Interviewer: The target is a type II toxin-antitoxin system RelE/ParE family toxin from Corallococcus: MSQSSARNRLVLPYRVHYAPPAWREVGRMSSEAFEALQQTLARLAERSKTHDSVAGPARHRVEGHDLELVYEKDPRASTLTLLAVTRLG

The starting nanobody, numbered sequentially along its chain, is: QVQLVESGGGLVQAGGSLRLSCAASGFTFSNLPVAWFRRAPGKEREFVAAIEAGDGRTFYTDSVKGRFTISRDHAKNTVSLQMNSLRPEDTAVYYCATADVRKGSPYWGQGTRVTVSA

Structure prediction before any mutation:
């Protein structure tokens, strides 16, 4: 007995949105950096054990690409908004 | 083979209009965020416009607001950029790209050239 489809349907990742500052930085990225950003966002958008975040925007460093993300989760809307991307270096 | 293909570029006089199209080949992007970027000669690539997945919210860089309109055609699996009141400074190669993290596959098209003559 591997699984039922009902259980799989209950685990939905956050939908990712980009704020305008983040879109502007995406337009300046290499394809490699953009791909790393997408992979990082996919991991961040996975369902978290933290159900409601009362903290404001969170930060995450993208290893190996000298980038820092500022993002915010809205559990009620099931959205993760990428607010900004900053080049570190 | 998975790719994005831009079309609709060309030569137009200032004040004229062009409509660019971005079509996905090998995948469906009707529920993916899509953005247009441009690179003018001697300049860095810059963001132009984007349309979000889901609610379809749109965003524009300040220099094109009121002149450019991004839209999505779900039936044709395309995203378009309607460019009105074109100016010589809009001259650039225009690229579309996806930004959906669920696929983990960011794609850039090869670009379509837009030349706006005075």
């Amino acid at each position: 007995m591997s699984q039922s489809s009902a259980r799989n349907r209950l685990v939905l990742p956050y939908r990712v949105h980009y704020a305008p500052p983040a879109w502007r930085e995406v337009g300046r990225m290499s394809s490699e950096a953009f791909e790393a950003l997408q992979q990082t966002l996919a991991r961040l958008a996975e369902r978290s054990k933290t159900h409601d975040s009362v903290a404001g925007p969170a930060r995450h460093r993208v290893e190996g690409h000298d980038l820092e993300l500022v993002y915010e989760k809205d559990p009620r809307a099931s959205t993760l908004t990428l607010l900004a991307v900053t080049r570190l270096g | 083979q998975v790719q994005l293909v831009e079309s609709g570029g060309g030569l137009v006089q200032a004040g004229g209009s062009l409509r660019l199209s971005c079509a996905a080949s090998g995948f469906t992007f009707s529920n993916l965020p899509v953005a247009w970027f441009r690179r003018a000669p001697g300049k860095e690539r810059e963001f132009v416009a984007a349309i979000e997945a889901g609610d379809g919210r749109t965003f524009y860089t300040d220099s094109v607001k009121g002149r450019f309109t991004i839209s999505r055609d779900h039936a044709k699996n395309t995203v378009s950029l309607q460019m009105n009141s074109l100016r010589p400074e809009d001259t650039a190669v225009y690229y579309c790209a996806t930004a959906d993290v669920r696929k983990g596959s960011p794609y850039w098209g090869q670009g379509t050239r837009v030349t706006v003559s005075a």

Designer: Every structure and binding outcome here is a computational prediction, not a measurement.

Interviewer: If the binder acquires F59L in CDR2, which way would binding move?

Designer: Probably nowhere. Leucine rests against the target's P20 just as phenylalanine does, so this hydrophobic contact seems not to need an aromatic ring. The starting sequence remains the working design.

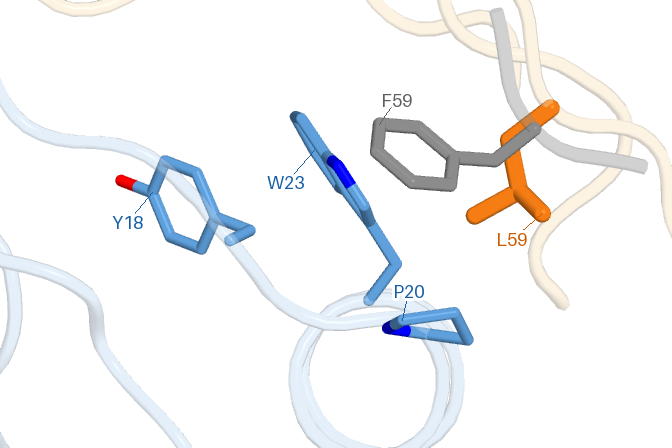
F59L near target Y18, P20 and W23, with the old side chain gray, the new one orange and target residues blue. Dashes in these pictures mark polar contacts in a single prediction; the text follows the consensus of the predictions, so the two can differ.

Interviewer: Does V101P, in CDR3, sacrifice binding strength?

Designer: No, predicted strength is preserved. Proline, also compact and nonpolar, keeps valine's contacts with target V16 and A42. Elsewhere, the salt bridge from binder E44 to target R28 disappears. The replacement is not carried forward.

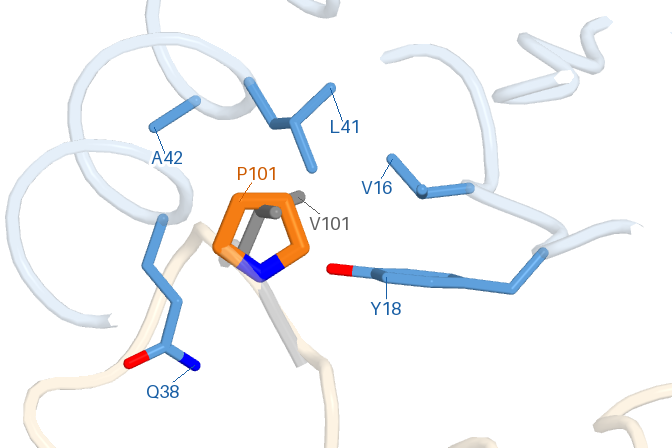
V101P with target V16, L41 and A42.

Interviewer: Might the A99V variant, also in CDR3, bind more poorly?

Designer: No, binding is expected to be similar. Alanine only grazes target Y18, F34 and Q38, while the larger valine settles against all three. The binder's E44 again loses its salt bridge, which may offset the added packing. Alanine stays.

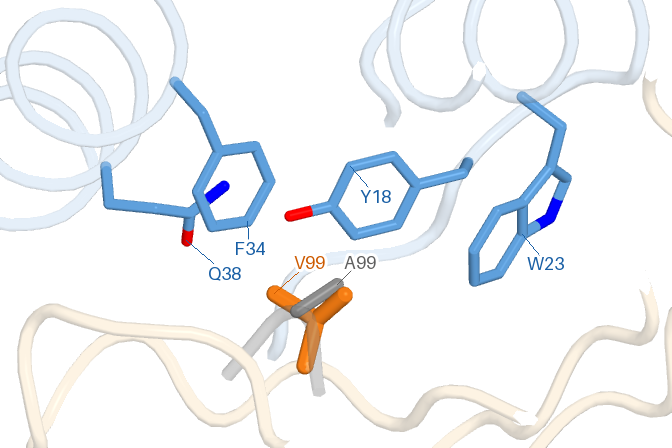
A99V among target Y18, F34 and Q38.

Interviewer: Is the neighbouring replacement D100S tolerated without loss of affinity?

Designer: Yes, and predicted affinity even improves. Aspartate has no stable contact with the target, whereas serine comes with a backbone hydrogen bond to target Q38. A smaller, uncharged residue may let the loop sit more favorably, although binder P106 loses its packing against target F34 and E35. D100S enters the working design.

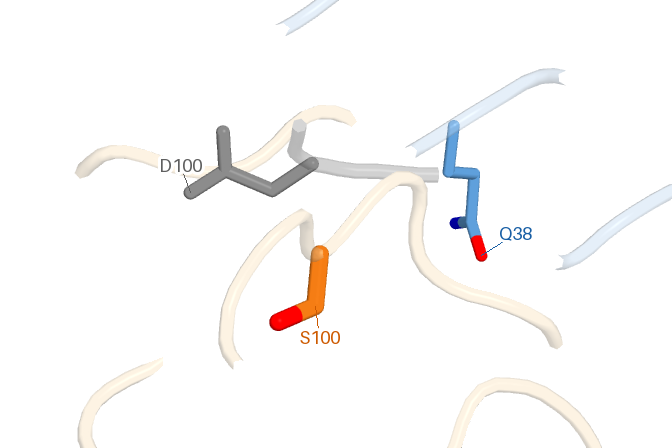
D100S beside target Q38.

Interviewer: Does A99Y hurt or help that design?

Designer: It hurts, by prediction. Alanine now lies against target Y18, and with tyrosine the binder cannot be placed reliably. The ring may be too bulky for this space, but there are no dependable contacts to confirm that.

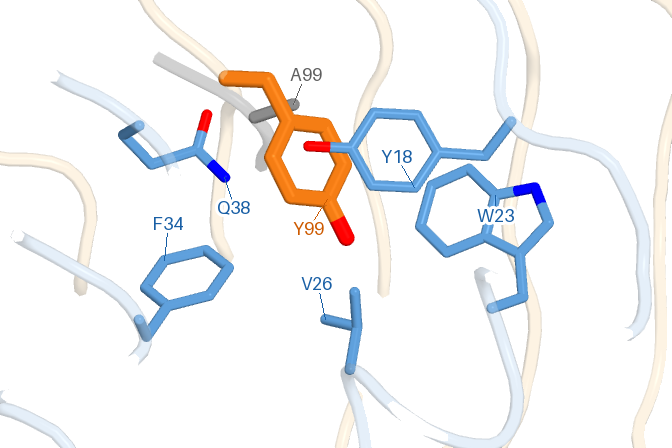
A99Y with target Y18, W23, F34 and Q38.

Interviewer: Suppose the working design acquires E52I in CDR2. Where does binding go?

Designer: Sharply downward, the predictions say. Glutamate lies against target H17, and in the starting complex it also hydrogen-bonds to that residue and to the backbone of target Y18. Isoleucine's side chain cannot make such bonds. That is a plausible cause, though the variant has no trustworthy binding geometry to inspect.

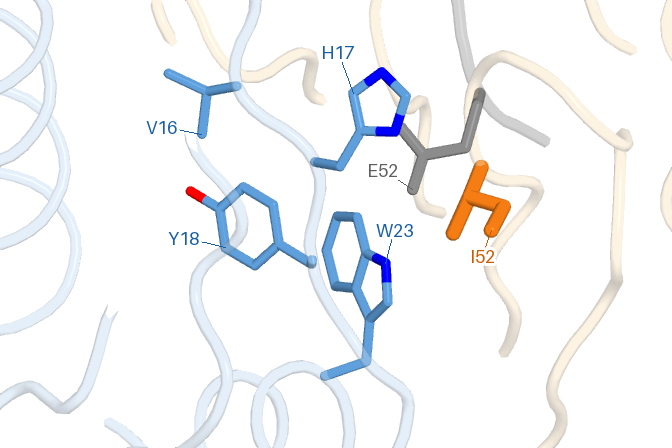
E52I near target V16, H17 and Y18.

Interviewer: Does V101I cost any binding strength?

Designer: No, modelled strength holds. In the working design, valine only brushes target A42, and the longer isoleucine reaches both V16 and A42. The fuller contact brings no clear advantage, so valine remains.

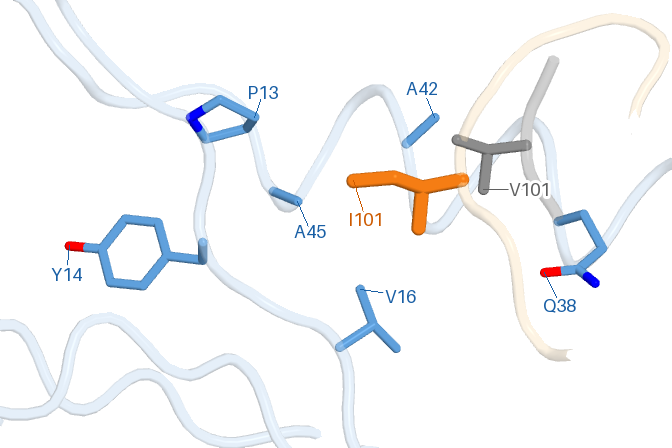
V101I with target V16, Q38 and A42.

Interviewer: Would you expect poorer binding from A97G, at the base of CDR3?

Designer: Yes, poorer binding is expected. Removing the methyl group ends a light contact with target F34, and binder F37 stops packing against target W23. Alanine may help support the surrounding surface, and it stays.

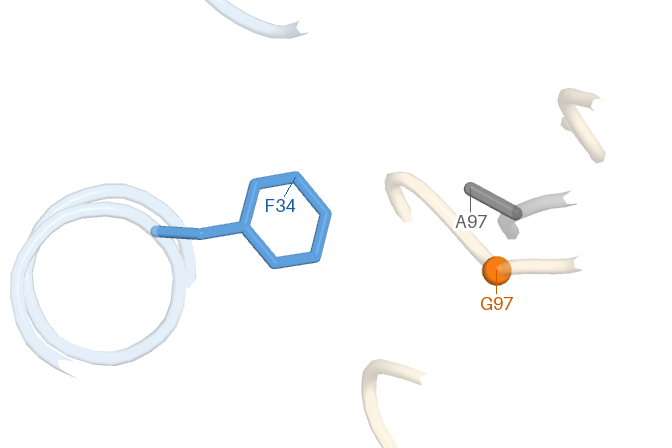
A97G beside target F34.

Interviewer: Can CDR3 take P106G without losing affinity?

Designer: Yes, and computed affinity rises. Proline has no lasting target contact at this step, while glycine makes a backbone hydrogen bond to target E35. Binder A99 also gains packing against target Q38. Removing proline's ring frees the backbone and provides an amide hydrogen, either of which could help it meet the target helix. P106G joins D100S in the working design.

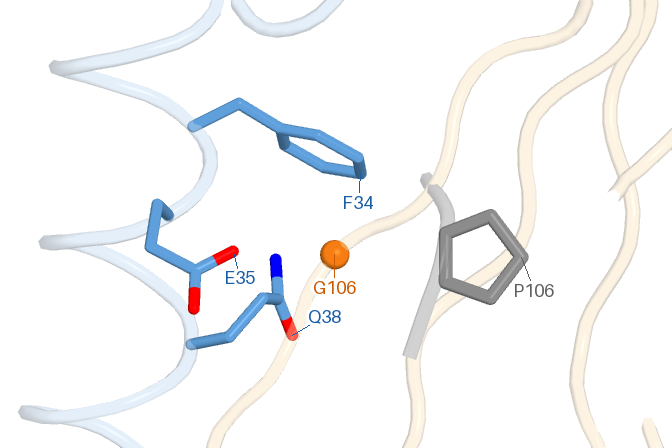
P106G near target F34, E35 and Q38, with the old binder laid onto the new pose.

Interviewer: At that same position, does G106R help or hurt?

Designer: It is predicted to hurt badly. The bond to target E35 goes, and arginine finds no stable partner despite its opposite charge. The binder shifts, and its V101 leaves target V16 and A42. The loop apparently cannot hold its place with a long side chain here.

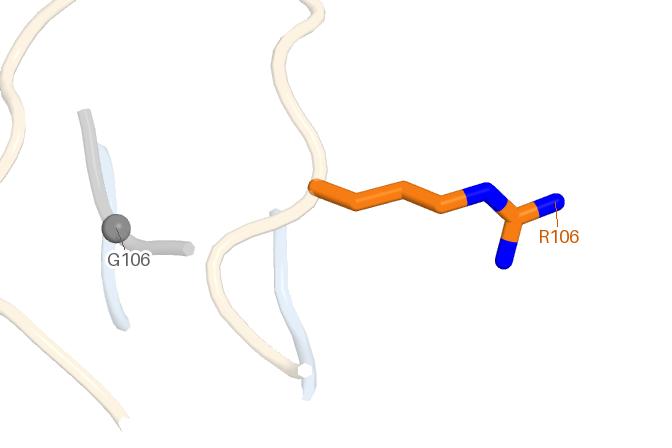
G106R, with the old binder laid onto the new pose.

Interviewer: If the current working design acquires A99V, which direction does binding take?

Designer: Downward, in the predictions. Alanine contacts target Q38, and valine adds Y18 and F34, but binder G106 loses its hydrogen bond to target E35. This replacement is neutral before that bond exists, which suggests that the extra bulk now disturbs something worth more than the packing it adds.

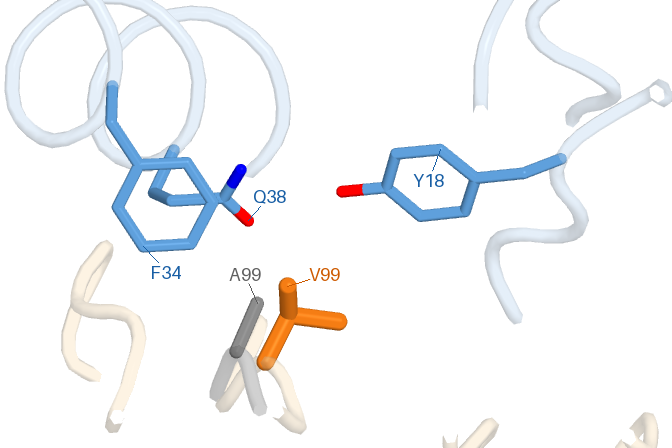
A99V with target Y18, F34 and Q38.

Interviewer: Does G106N sacrifice binding strength?

Designer: Yes, a great deal of predicted strength. Asparagine merely skims target S31 and F34, and the backbone bond to E35 is gone. The binder also loses contacts from its P33 to target Y18, its R45 to target G27 and its A99 to target Q38. Even a modest polar side chain seems a poor substitute for glycine.

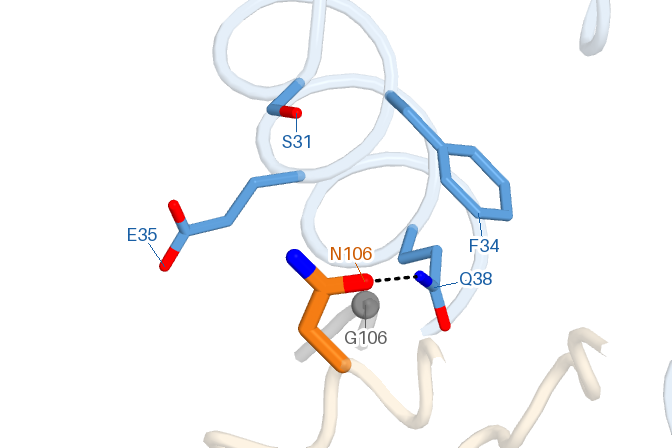
G106N among target S31, F34, E35 and Q38.

Interviewer: Might T98Q, in CDR3, bind the target less well?

Designer: Yes, weaker binding is expected. Threonine lightly touches target F34, and glutamine adds only a faint contact with Q38. Meanwhile binder A99 trades target Q38 for Y18, binder P33 loses Y18, and binder G106 loses its bond to target E35. The cost seems to come from unsettling other residues.

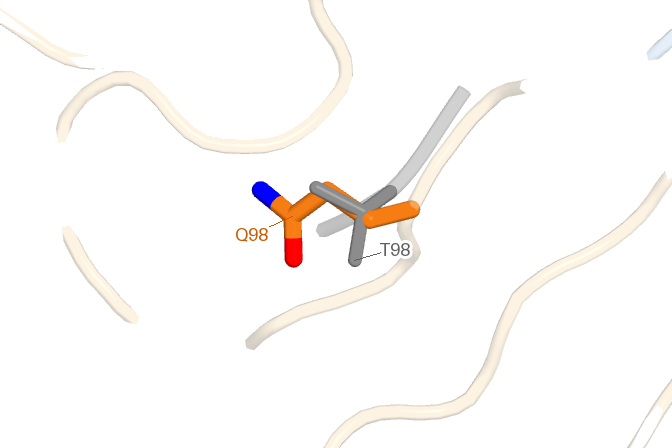
A close-up of T98Q in the binder.

Interviewer: Is G104Q, further along the loop, tolerated with affinity intact?

Designer: No, computed affinity falls steeply. Glycine sits lightly against target E35, Q38, Q39 and A42, whereas glutamine holds none of them. The binder moves, its V101 loses target V16 and A42, and its A99 loses Q38. New packing from binder A97 and A99 onto target F34 and Y18 does not compensate. Glycine probably allows a close approach to the helix.

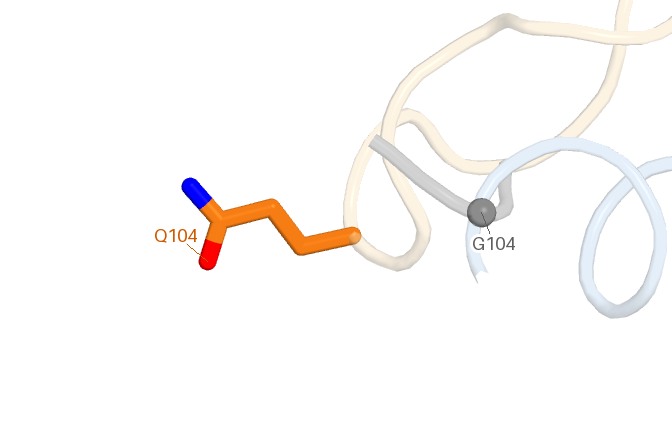
G104Q, with the old binder laid onto the new pose.

Interviewer: Say whether S105R, between those two glycines, hurts or helps.

Designer: It helps predicted binding. Serine and arginine both make only glancing contact with target E35 and Q38, though binder A99 gains packing against target F34. A positive charge near the acidic E35 may be favorable, but no salt bridge appears, so the contacts explain this only partly. S105R is carried forward.

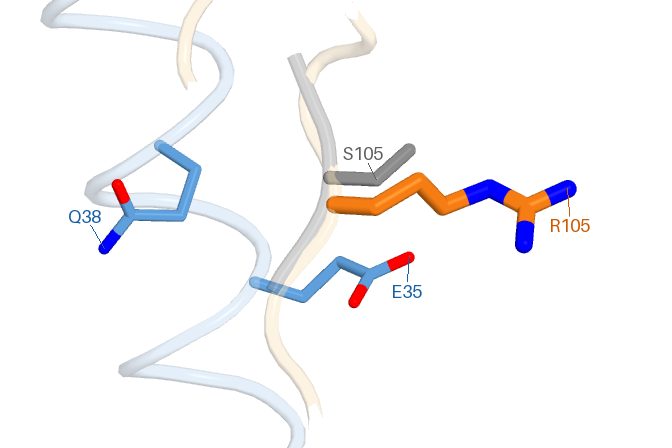
S105R beside target E35 and Q38.

Interviewer: With T28S added in CDR1, which way would binding move?

Designer: It is expected to stay flat. Neither residue engages the target steadily, and the replacement removes only a methyl group while retaining the hydroxyl. The working design keeps threonine.

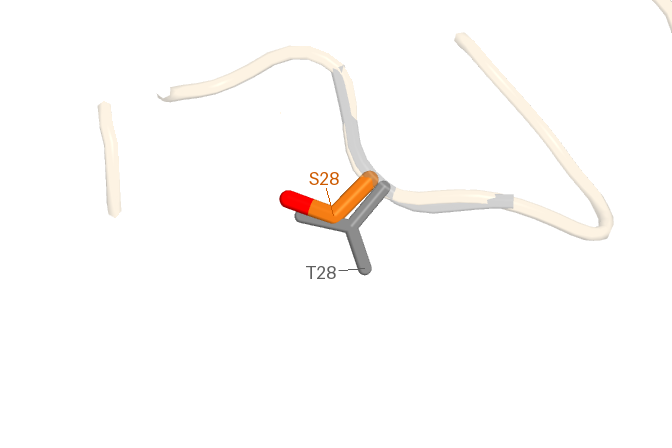
A close-up of T28S in the binder.

Interviewer: With R105 now in the binder, does G106R give up binding strength?

Designer: Yes, the predicted loss is again large. Arginine forfeits the bond to target E35 and secures no contact of its own. Binder R45, A99 and V101 lose their contacts with target G27, Q38 and V16, respectively. A side chain that suits one position can be very costly at the next.

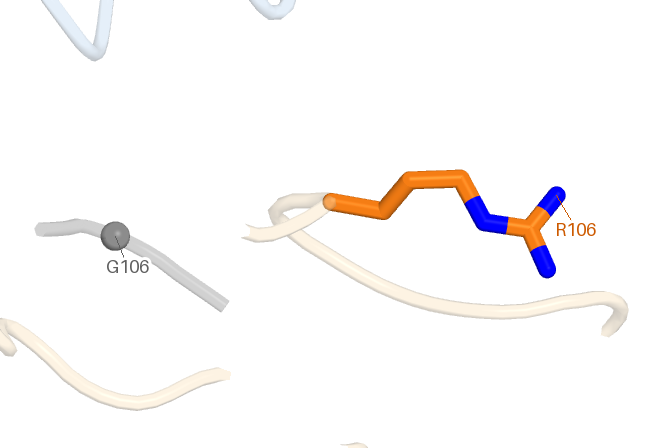
G106R, with the old binder superimposed on the new pose.

Interviewer: Might the R57K variant, in CDR2, bind more poorly?

Designer: No, similar binding is predicted. Both side chains are positively charged, and neither has a persistent partner on the target. Arginine stays.

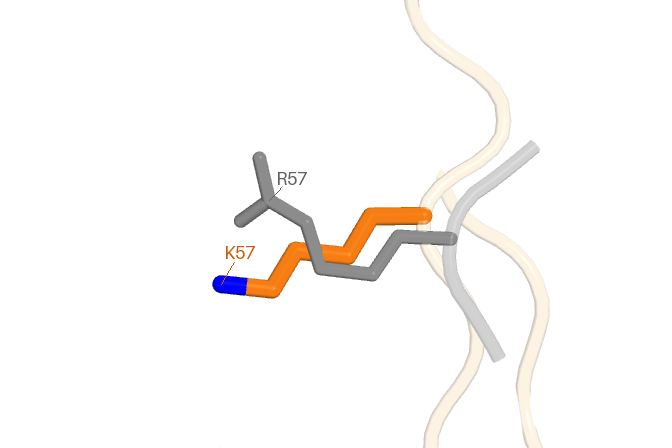
A close-up of R57K in the binder.

Interviewer: Is T98F tolerated without loss of affinity?

Designer: No, modelled affinity drops. Phenylalanine, like threonine, only grazes target F34, so the contacts do not explain the loss. Since glutamine also fares worse here, the small, branched threonine may be supporting the loop's shape.

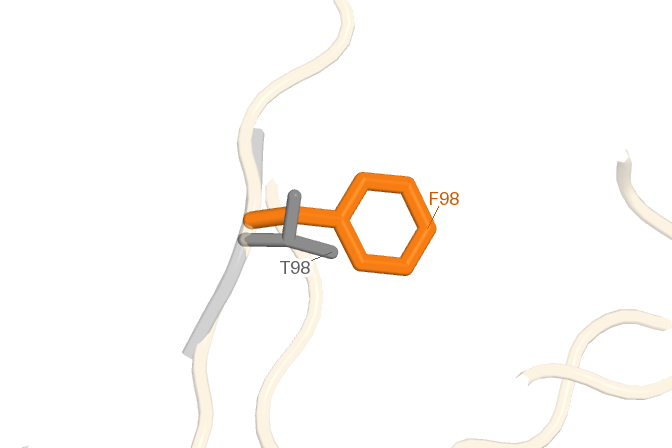
A close-up of T98F in the binder.

Interviewer: Which design comes out best overall?

Designer: The one carrying D100S, S105R and P106G. It is predicted to bind far better than the starting nanobody, and its interface is modelled with confidence. Its sequence is: QVQLVESGGGLVQAGGSLRLSCAASGFTFSNLPVAWFRRAPGKEREFVAAIEAGDGRTFYTDSVKGRFTISRDHAKNTVSLQMNSLRPEDTAVYYCATASVRKGRGYWGQGTRVTVSA

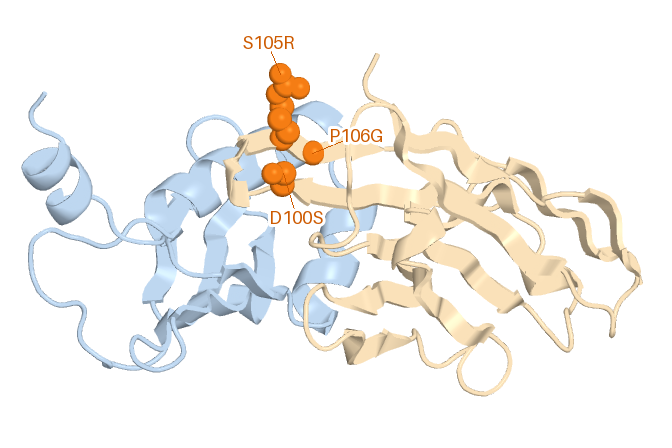
The whole final complex, with the target pale blue, the binder pale orange and the side chains that differ from the start as orange spheres.

Interviewer: What does this target want from a binder?

Designer: The predictions favor a hydrophobic surface around target W23, supplied by binder P33, A35, F37, F47 and A50. Binder W108 covers target V26 and F34, and either phenylalanine or leucine at binder position 59 covers target P20. Polar contacts accompany these: binder E44 pairs with target R28, binder R45 bonds to the backbone of target G27 and M29, and binder E52 bonds to target H17. Swapping that last glutamate for isoleucine is strongly disfavored.

In the binder's CDR3, they favor mostly small residues: alanine at 97 and 99, threonine at 98, serine at 100, and glycine at 104 and 106, where the loop meets the target helix and bonds to its E35. Position 101 suits a nonpolar side chain facing target V16 and A42, and position 105 prefers arginine to serine.

The changes to avoid are side chains in place of those two glycines, extra bulk at 98 or 99, and removal of the methyl group at 97. Added packing is not expected to pay when it displaces the loop's backbone hydrogen bond to target E35.